# Shaping a minibinder for the methyltransferase RlmH

The target was ribosomal RNA large subunit methyltransferase H (RlmH), a bacterial enzyme from the Terrabacteria group. The site lay on helices and neighbouring loops that mixed hydrophobic and charged side chains.

Target sequence: MMNINIIAVGKLKEKYLSDACAEYSKRLKAFCNLKIYEVNECRLPENPSEKDIIKCLEHEAADIMKLCKGYLISMCIEGRQLSSVKFSEKIENAGVSGTSTVSIVIGSSHGIADSVKQMSDFKLSMSEMTFPHQLARVMLLEQLYRAFQISHGGKYHK

Starting 63-residue minibinder: ESPSEAFMRYMEKNPGQPIPILSALIRLLITKPDLIKEAVEKLDKAKTDEEKMKILEELEKRQ

The two are predicted to dock like this:
């Protein structure tokens, strides 16, 4: 079984989001060993400067990098968008290439430090639009579930 | 209201949606976000899960 590590900055604040994530996590257990790590979000002052944001992101990066293993994907707007089929192929190819672990990083509302992006094996974008980072976690879990359904010959349920 | 805000409002109002419906709505948010407001409005009026899936399937096929 593949190991999937999701490293997310911050906590889910809404029960309906945490419930959705729990339901997807339960279904993903059929396909992979899923672990979701929550890294503490660095506090910013009121009206933070660009320098304040960069410093905070680098602090978060230190915690993120301790958890990253195997093939590293960072989720960012400037990343590449993939169809569900192409994403499924990417996840499957990581398993065949001798690494059994994929780590996927979801940053805060301010993104991910450049140092983490530069270390990434792949930069993934879900859309040209920005999404709240808490919603991004639910969206990633759905896309992972779909990717495993595709690679395991599964049928989509209505 | 943005597409993601409309989506989250629907999720809050409608907890425990079956995965097929949630999956289709998330896919629509990703691929055709301009249709999300219409989607949630129609889903609010639907009475059955079959009606909800039909709505989402039709919207996904739209150009």
């Amino acid at each position: 079984m593949m190991n999937i590590n999701i490293i997310a900055v911050g906590k889910l604040k809404e029960k309906y989001l945490s419930d959705a994530c729990a339901e997807y996590s339960k279904r993903l257990k059929a396909f992979c060993n899923l672990k979701i790590y929550e890294v503490n979000e660095c506090r910013l002052p009121e009206n933070p400067s660009e320098k304040d944001i960069i410093k905070c992101l680098e602090h978060e990066a230190a915690d993120i990098m301790k958890l990253c293993k195997g093939y590293l994907i960072s989720m960012c707007i400037e990343g590449r968008q993939l169809s569900s089929v192409k994403f499924s192929e990417k996840i499957e190819n990581a398993g065949v290439s001798g690494t059994s672990t994929v780590s996927i990083v979801i940053g805060s509302s301010h993104g991910i430090a450049d140092s983490v992006k530069q270390m990434s094996d792949f930069k993934l974008s879900m859309s040209e639009m920005t999404f709240p980072h808490q919603l991004a976690r639910v969206m990633l879990l759905e896309q992972l579930y779909r990717a495993f359904q595709i690679s395991h010959g599964g049928k989509y349920h209505k | 209201e943005s597409p993601s805000e409309a989506f989250m409002r629907y999720m809050e109002k409608n907890p425990g949606q079956p995965i097929p419906i949630l999956s289709a709505l998330i896919r629509l948010l990703i691929t055709k976000p301009d249709l999300i407001k219409e989607a949630v409005e129609k889903l609010d009026k639907a009475k059955t899960d079959e009606e909800k899936m039909k709505i989402l399937e039709e919207l996904e096929k739209r150009q």

The binder's first helix initially rested against target Y16, M129 and L135, while its second ran past target Y24, M139 and E142. Below, target residues are always labelled as such, and all others belong to the binder. Every structure and binding outcome here was predicted by computer rather than measured.

## P3→I, M11→Y and L22→Y

The first mutant combined P3→I, M11→Y and L22→Y, and the modelled interface deteriorated. The original residues had touched target M129, Y16 and Y24, respectively. All three replacements were larger, but without a reliable pose, crowding remained only a guess.

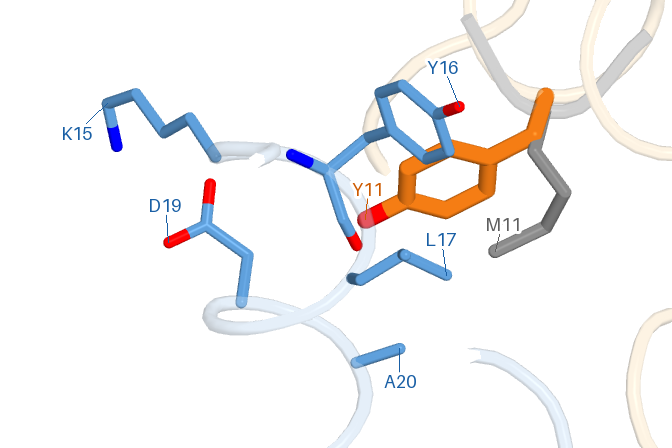
M11→Y laid onto the earlier pose, with the old side chain gray, the new one orange and target K15, Y16, L17, D19 and A20 blue. These views use one predicted model apiece and draw its polar contacts as dashes; some don't hold up in repeat predictions, and the text doesn't count them.

## I19→R and S23→H

With I19→R and S23→H in helix 2, the modelled interface deteriorated. I19 had lain against target E23, Y24 and R27, and S23 had hydrogen-bonded to target E142 and R146. The mutant's placement was uncertain, though histidine may have been too large to stand in for serine.

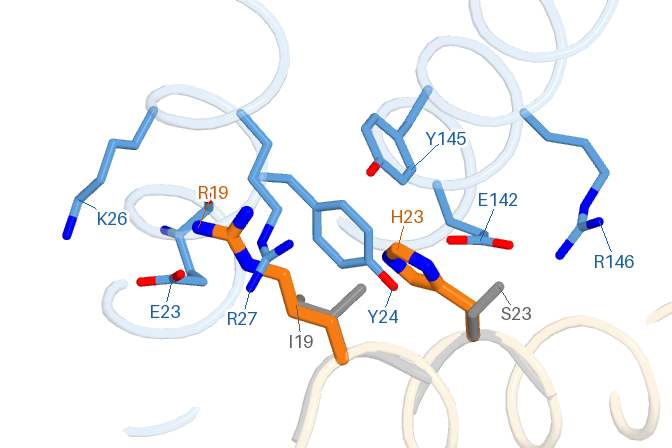
I19→R and S23→H laid onto the earlier pose, near target E23, Y24, R27, E142 and R146.

## S4→L and E57→D

The modelled interface deteriorated after S4→L and E57→D. S4 had only grazed target F131, P132 and L135, and E57, in helix 4, had no lasting partner. No dependable pose emerged, and these sparse contacts did not explain the loss.

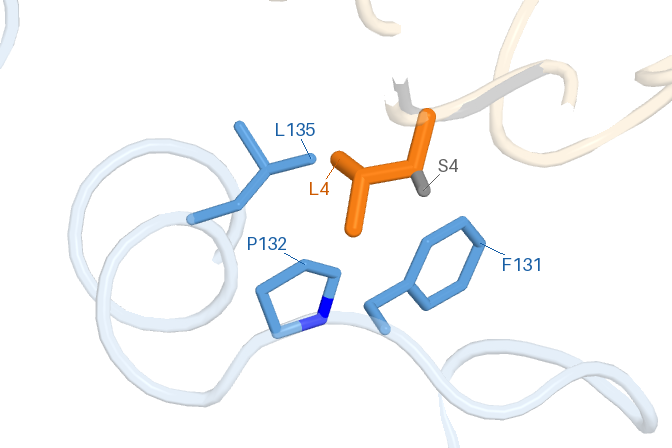
S4→L laid onto the earlier pose, beside target F131, P132 and L135.

## I19→P and I26→Y

Pairing I19→P with I26→Y made the modelled interface deteriorate. I26 had nestled among target Y24, M139 and E142, where tyrosine might not fit, and proline could have disturbed helix 2. The mutant could not be placed well enough to tell.

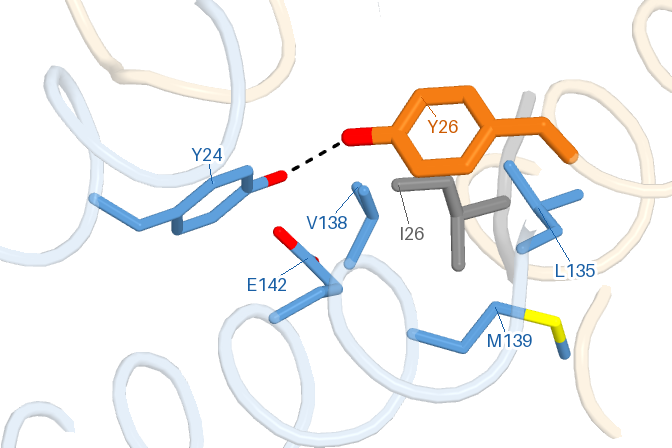
I26→Y among target Y24, L135, V138, M139 and E142.

## E12→K, I19→F and D34→E

Next came E12→K, I19→F and D34→E, and the modelled interface improved greatly. In helix 1, E12 had faced the like charge of target E14, whereas K12 formed a salt bridge with it. F19 kept the contacts with target E23, Y24 and R27, and its ring also reached target Y145. E34 made no steady contact.

Charge matching and broader packing were both plausible causes, but neither was tested alone. This mutant replaced the start as the working design.

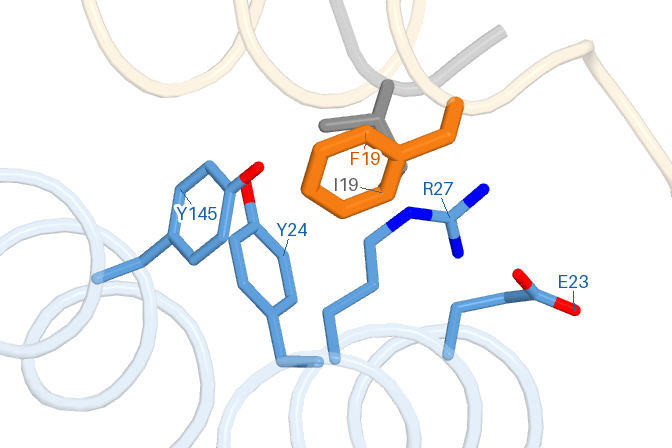
I19→F beside target E23, Y24, R27 and Y145.

## F19→T, S23→K and I30→V

Under F19→T, S23→K and I30→V, the modelled interface deteriorated sharply. The binder adopted a different pose, with T19 and K23 near target Y16. Position 30 left target M139, E142 and Q143 for target A20, E23, Y24 and R27, suggesting that the original trio had helped hold helix 2 in place.

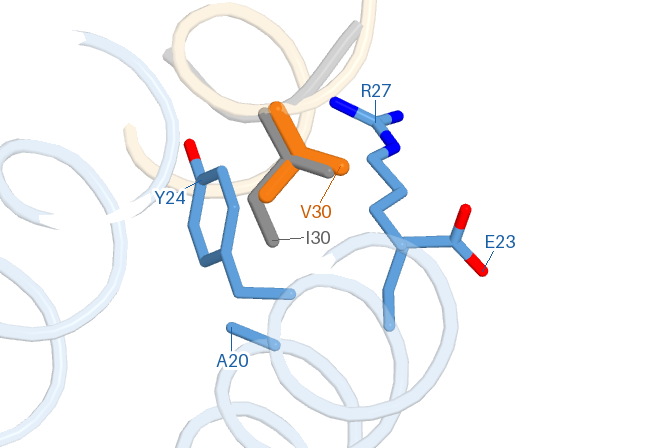
I30→V with the old binder laid onto the new pose, near target A20, E23, Y24 and R27.

## M11→R, L22→Y and I26→V

A large deterioration of the modelled interface followed M11→R, L22→Y and I26→V. M11 had leaned on target Y16, while L22 and I26 both met target Y24. Changing charge and shape across three hydrophobic contacts may have been too disruptive, although there was no trustworthy pose to inspect.

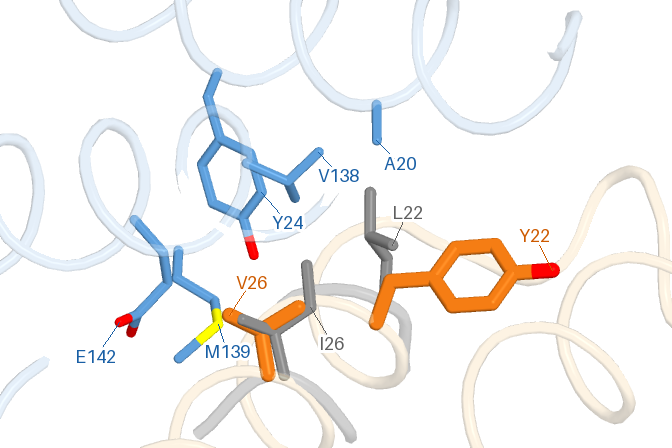
I26→V and L22→Y with target A20, Y24, V138, M139 and E142.

## M8→Q and R27→A

This mutant carried M8→Q and R27→A, and its modelled interface deteriorated. Q8 hydrogen-bonded to target Y16 but gave up methionine's contact with target L135. Alanine removed a positive charge near target R146, along with a salt bridge to target E142, and S23 lost its hydrogen bond too. The losses apparently outweighed any relief from repulsion.

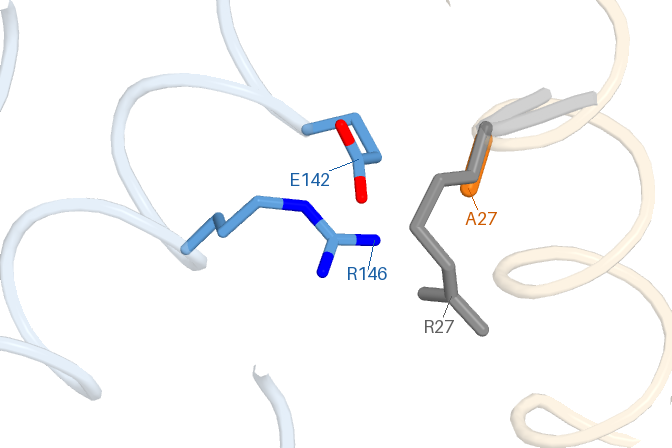
The binder's R27→A beside target E142 and R146.

## L22→V and L29→Q

L22→V and L29→Q left the modelled interface essentially unchanged. The shorter V22 lost target Y24 and only brushed target A20, while Q29 let go of target F131. Neither leucine therefore seemed essential, but the swaps were not kept.

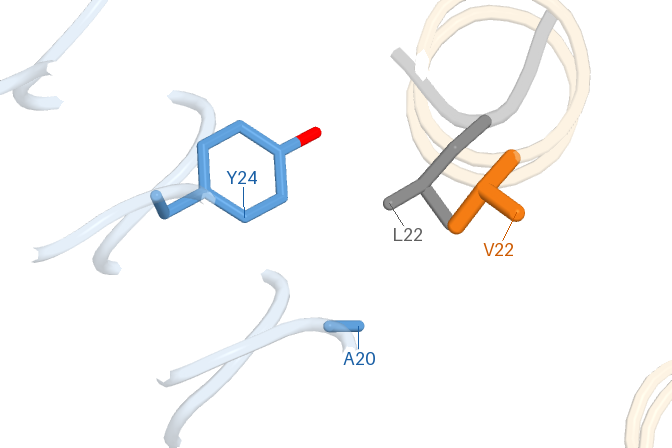
L22→V near target A20 and Y24.

## I26→T and K37→E

With I26→T and K37→E, the modelled interface improved. T26 stayed against target V138 and E142, dropped target M139, and hydrogen-bonded to target Y24. Threonine is branched like isoleucine but carries a hydroxyl, which probably suited this partly polar spot.

Position 37 had no steady partner before or after, though an indirect effect of its charge reversal remained possible. Both swaps entered the working design.

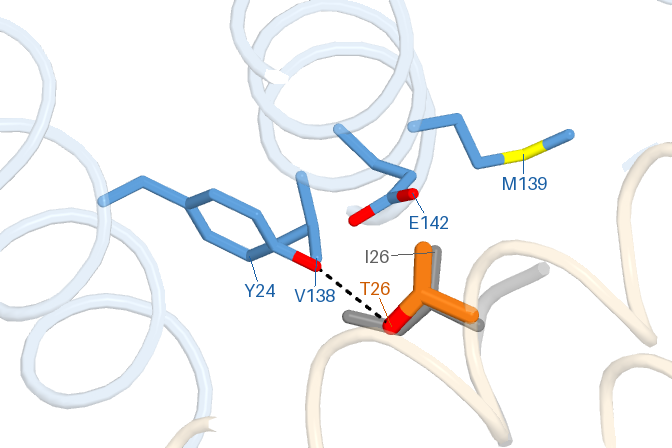
I26→T among target Y24, V138, M139 and E142.

## S4→I and F19→W

The modelled interface deteriorated badly with S4→I and F19→W. I4 extended its contacts from target F131 to target M129 and P132, while W19 met the same four residues as phenylalanine. Meanwhile, P3 lost target M129 and S23 lost its hydrogen bond to target E142. The added bulk may have nudged these neighbours out of position.

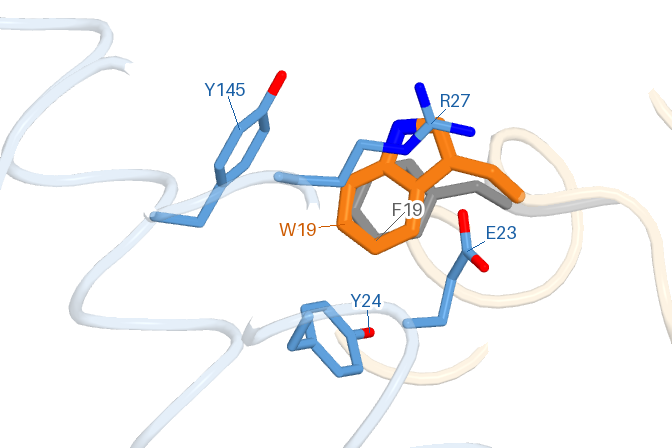
F19→W beside target E23, Y24, R27 and Y145.

## M8→Y, S23→H and T26→H

M8→Y, S23→H and T26→H introduced three rings, and the modelled interface deteriorated severely. M8 had touched target Y16 and L135, while S23 and T26 had hydrogen-bonded to target E142 and Y24, respectively. The pose was unresolved, but histidines were plausibly poor substitutes for those compact side chains.

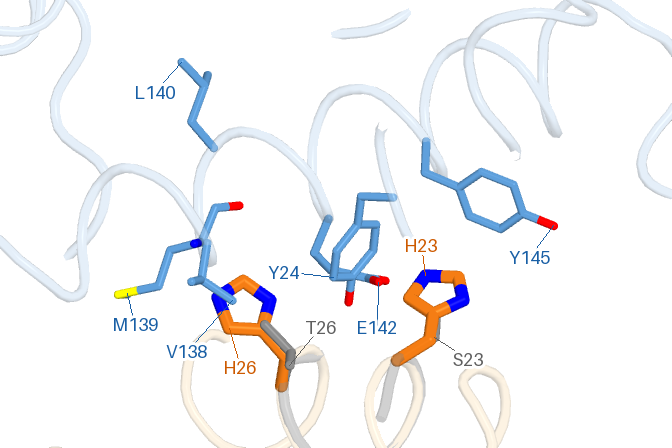
T26→H and S23→H laid onto the earlier pose, near target Y24, V138, M139, E142 and Y145.

## F19→T and S23→L

After F19→T and S23→L, the modelled interface deteriorated steeply. Of phenylalanine's four partners, T19 retained only target E23. Leucine's side chain could not hydrogen-bond to target E142, and it settled against target A20, E23 and Y24 as the pose shifted. Once more, changing positions 19 and 23 together coincided with a displaced binder.

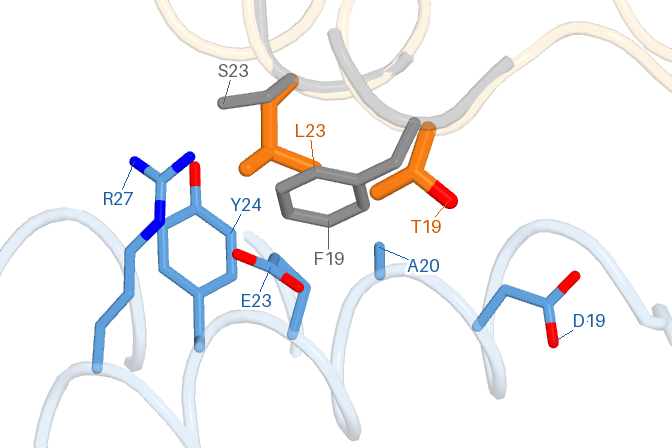
S23→L and F19→T with the old binder laid onto the new pose, near target A20, E23, Y24 and R27.

## F19→I and I30→V

Combining F19→I with I30→V made the modelled interface deteriorate greatly. F19 had reached target Y145, and I30 had covered target M139, E142 and Q143. Both replacements were hydrophobic but smaller, so reach may have mattered, though no convincing pose was available to confirm it.

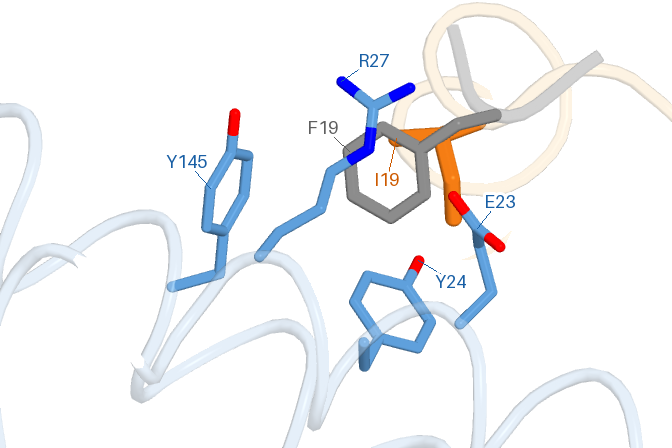
F19→I with target E23, Y24, R27 and Y145.

## M11→Y, I30→F and K61→Q

In the mutant bearing M11→Y, I30→F and K61→Q, the modelled interface deteriorated heavily. Y11 remained on target Y16, and Q61 merely skimmed target K158. F30 kept target M139 and Q143 but traded target E142 for target M126. These modest contact changes did not account for so large a loss.

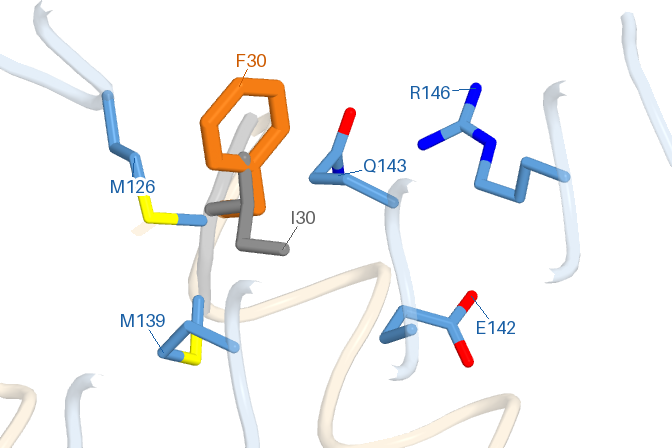
I30→F among target M126, M139, E142, Q143 and R146.

## M11→W, L22→I and E60→D

The modelled interface deteriorated with M11→W, L22→I and E60→D. W11 spread beyond target Y16 to target L17, A20 and V138. However, I22 lost target A20 and scarcely reached target Y24, and D60 lost a faint contact with target K158. Whatever tryptophan's wider coverage offered, it was not enough in this combination.

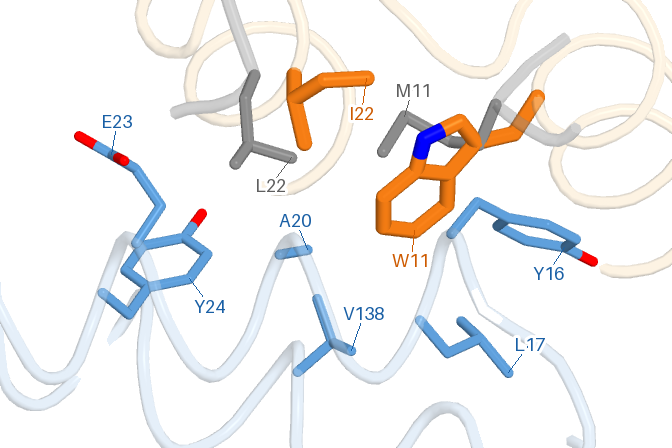
M11→W and L22→I near target Y16, L17, A20, Y24 and V138.

## K12→R, S23→M and T26→S

With K12→R, S23→M and T26→S, the modelled interface deteriorated. K12 had by now only rested on target Y16, whereas R12 hydrogen-bonded to it and formed a salt bridge with target E14. M23 met target Y145, but the hydrogen bonds from positions 23 and 26 vanished, and S26 no longer reached target V138. The losses on helix 2 probably outweighed the gains.

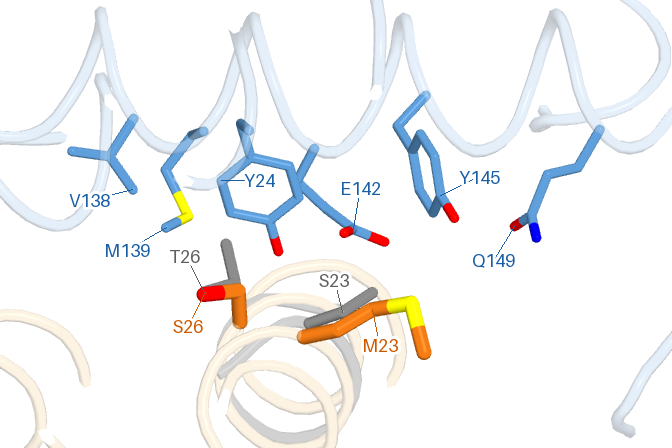
T26→S and S23→M with target Y24, V138, M139, E142 and Y145.

## The design with E12→K, I19→F, I26→T, D34→E and K37→E

The best design carried these five swaps, and its modelled interface was confidently predicted and greatly improved over the start.

Final sequence: ESPSEAFMRYMKKNPGQPFPILSALTRLLITKPELIEEAVEKLDKAKTDEEKMKILEELEKRQ

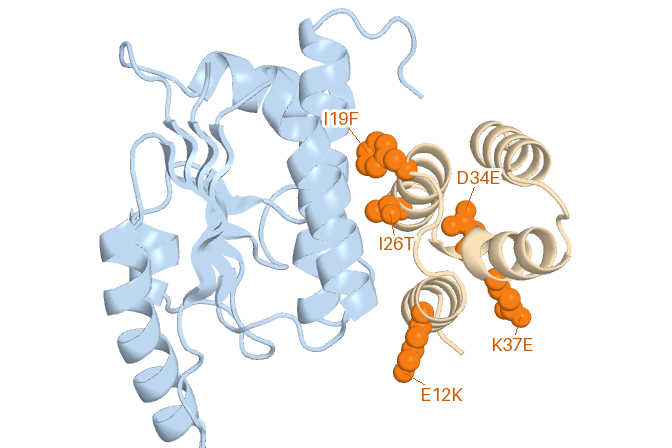
The whole final complex, with the target pale blue, the binder pale orange and side chains that differ from the start as orange spheres.

For this target, the predictions favored a closely fitted helix 2. That meant phenylalanine at 19 spanning target Y24 and Y145, serine at 23 hydrogen-bonding to target E142, and threonine at 26 hydrogen-bonding to target Y24. Arginine at 27 paired with target E142, and isoleucine at 30 covered target M139 and Q143. On helix 1, they favored hydrophobic F7, M8 and M11 across target L135 and Y16, with lysine rather than glutamate at 12, near target E14. Positions 22 and 29 appeared to allow some latitude.

Because swaps always came in groups, each preference remained an inference. The predictions argued against shrinking or enlarging F19 or I30, placing rings at 11 or 26, and replacing the small S23 with a bulkier side chain.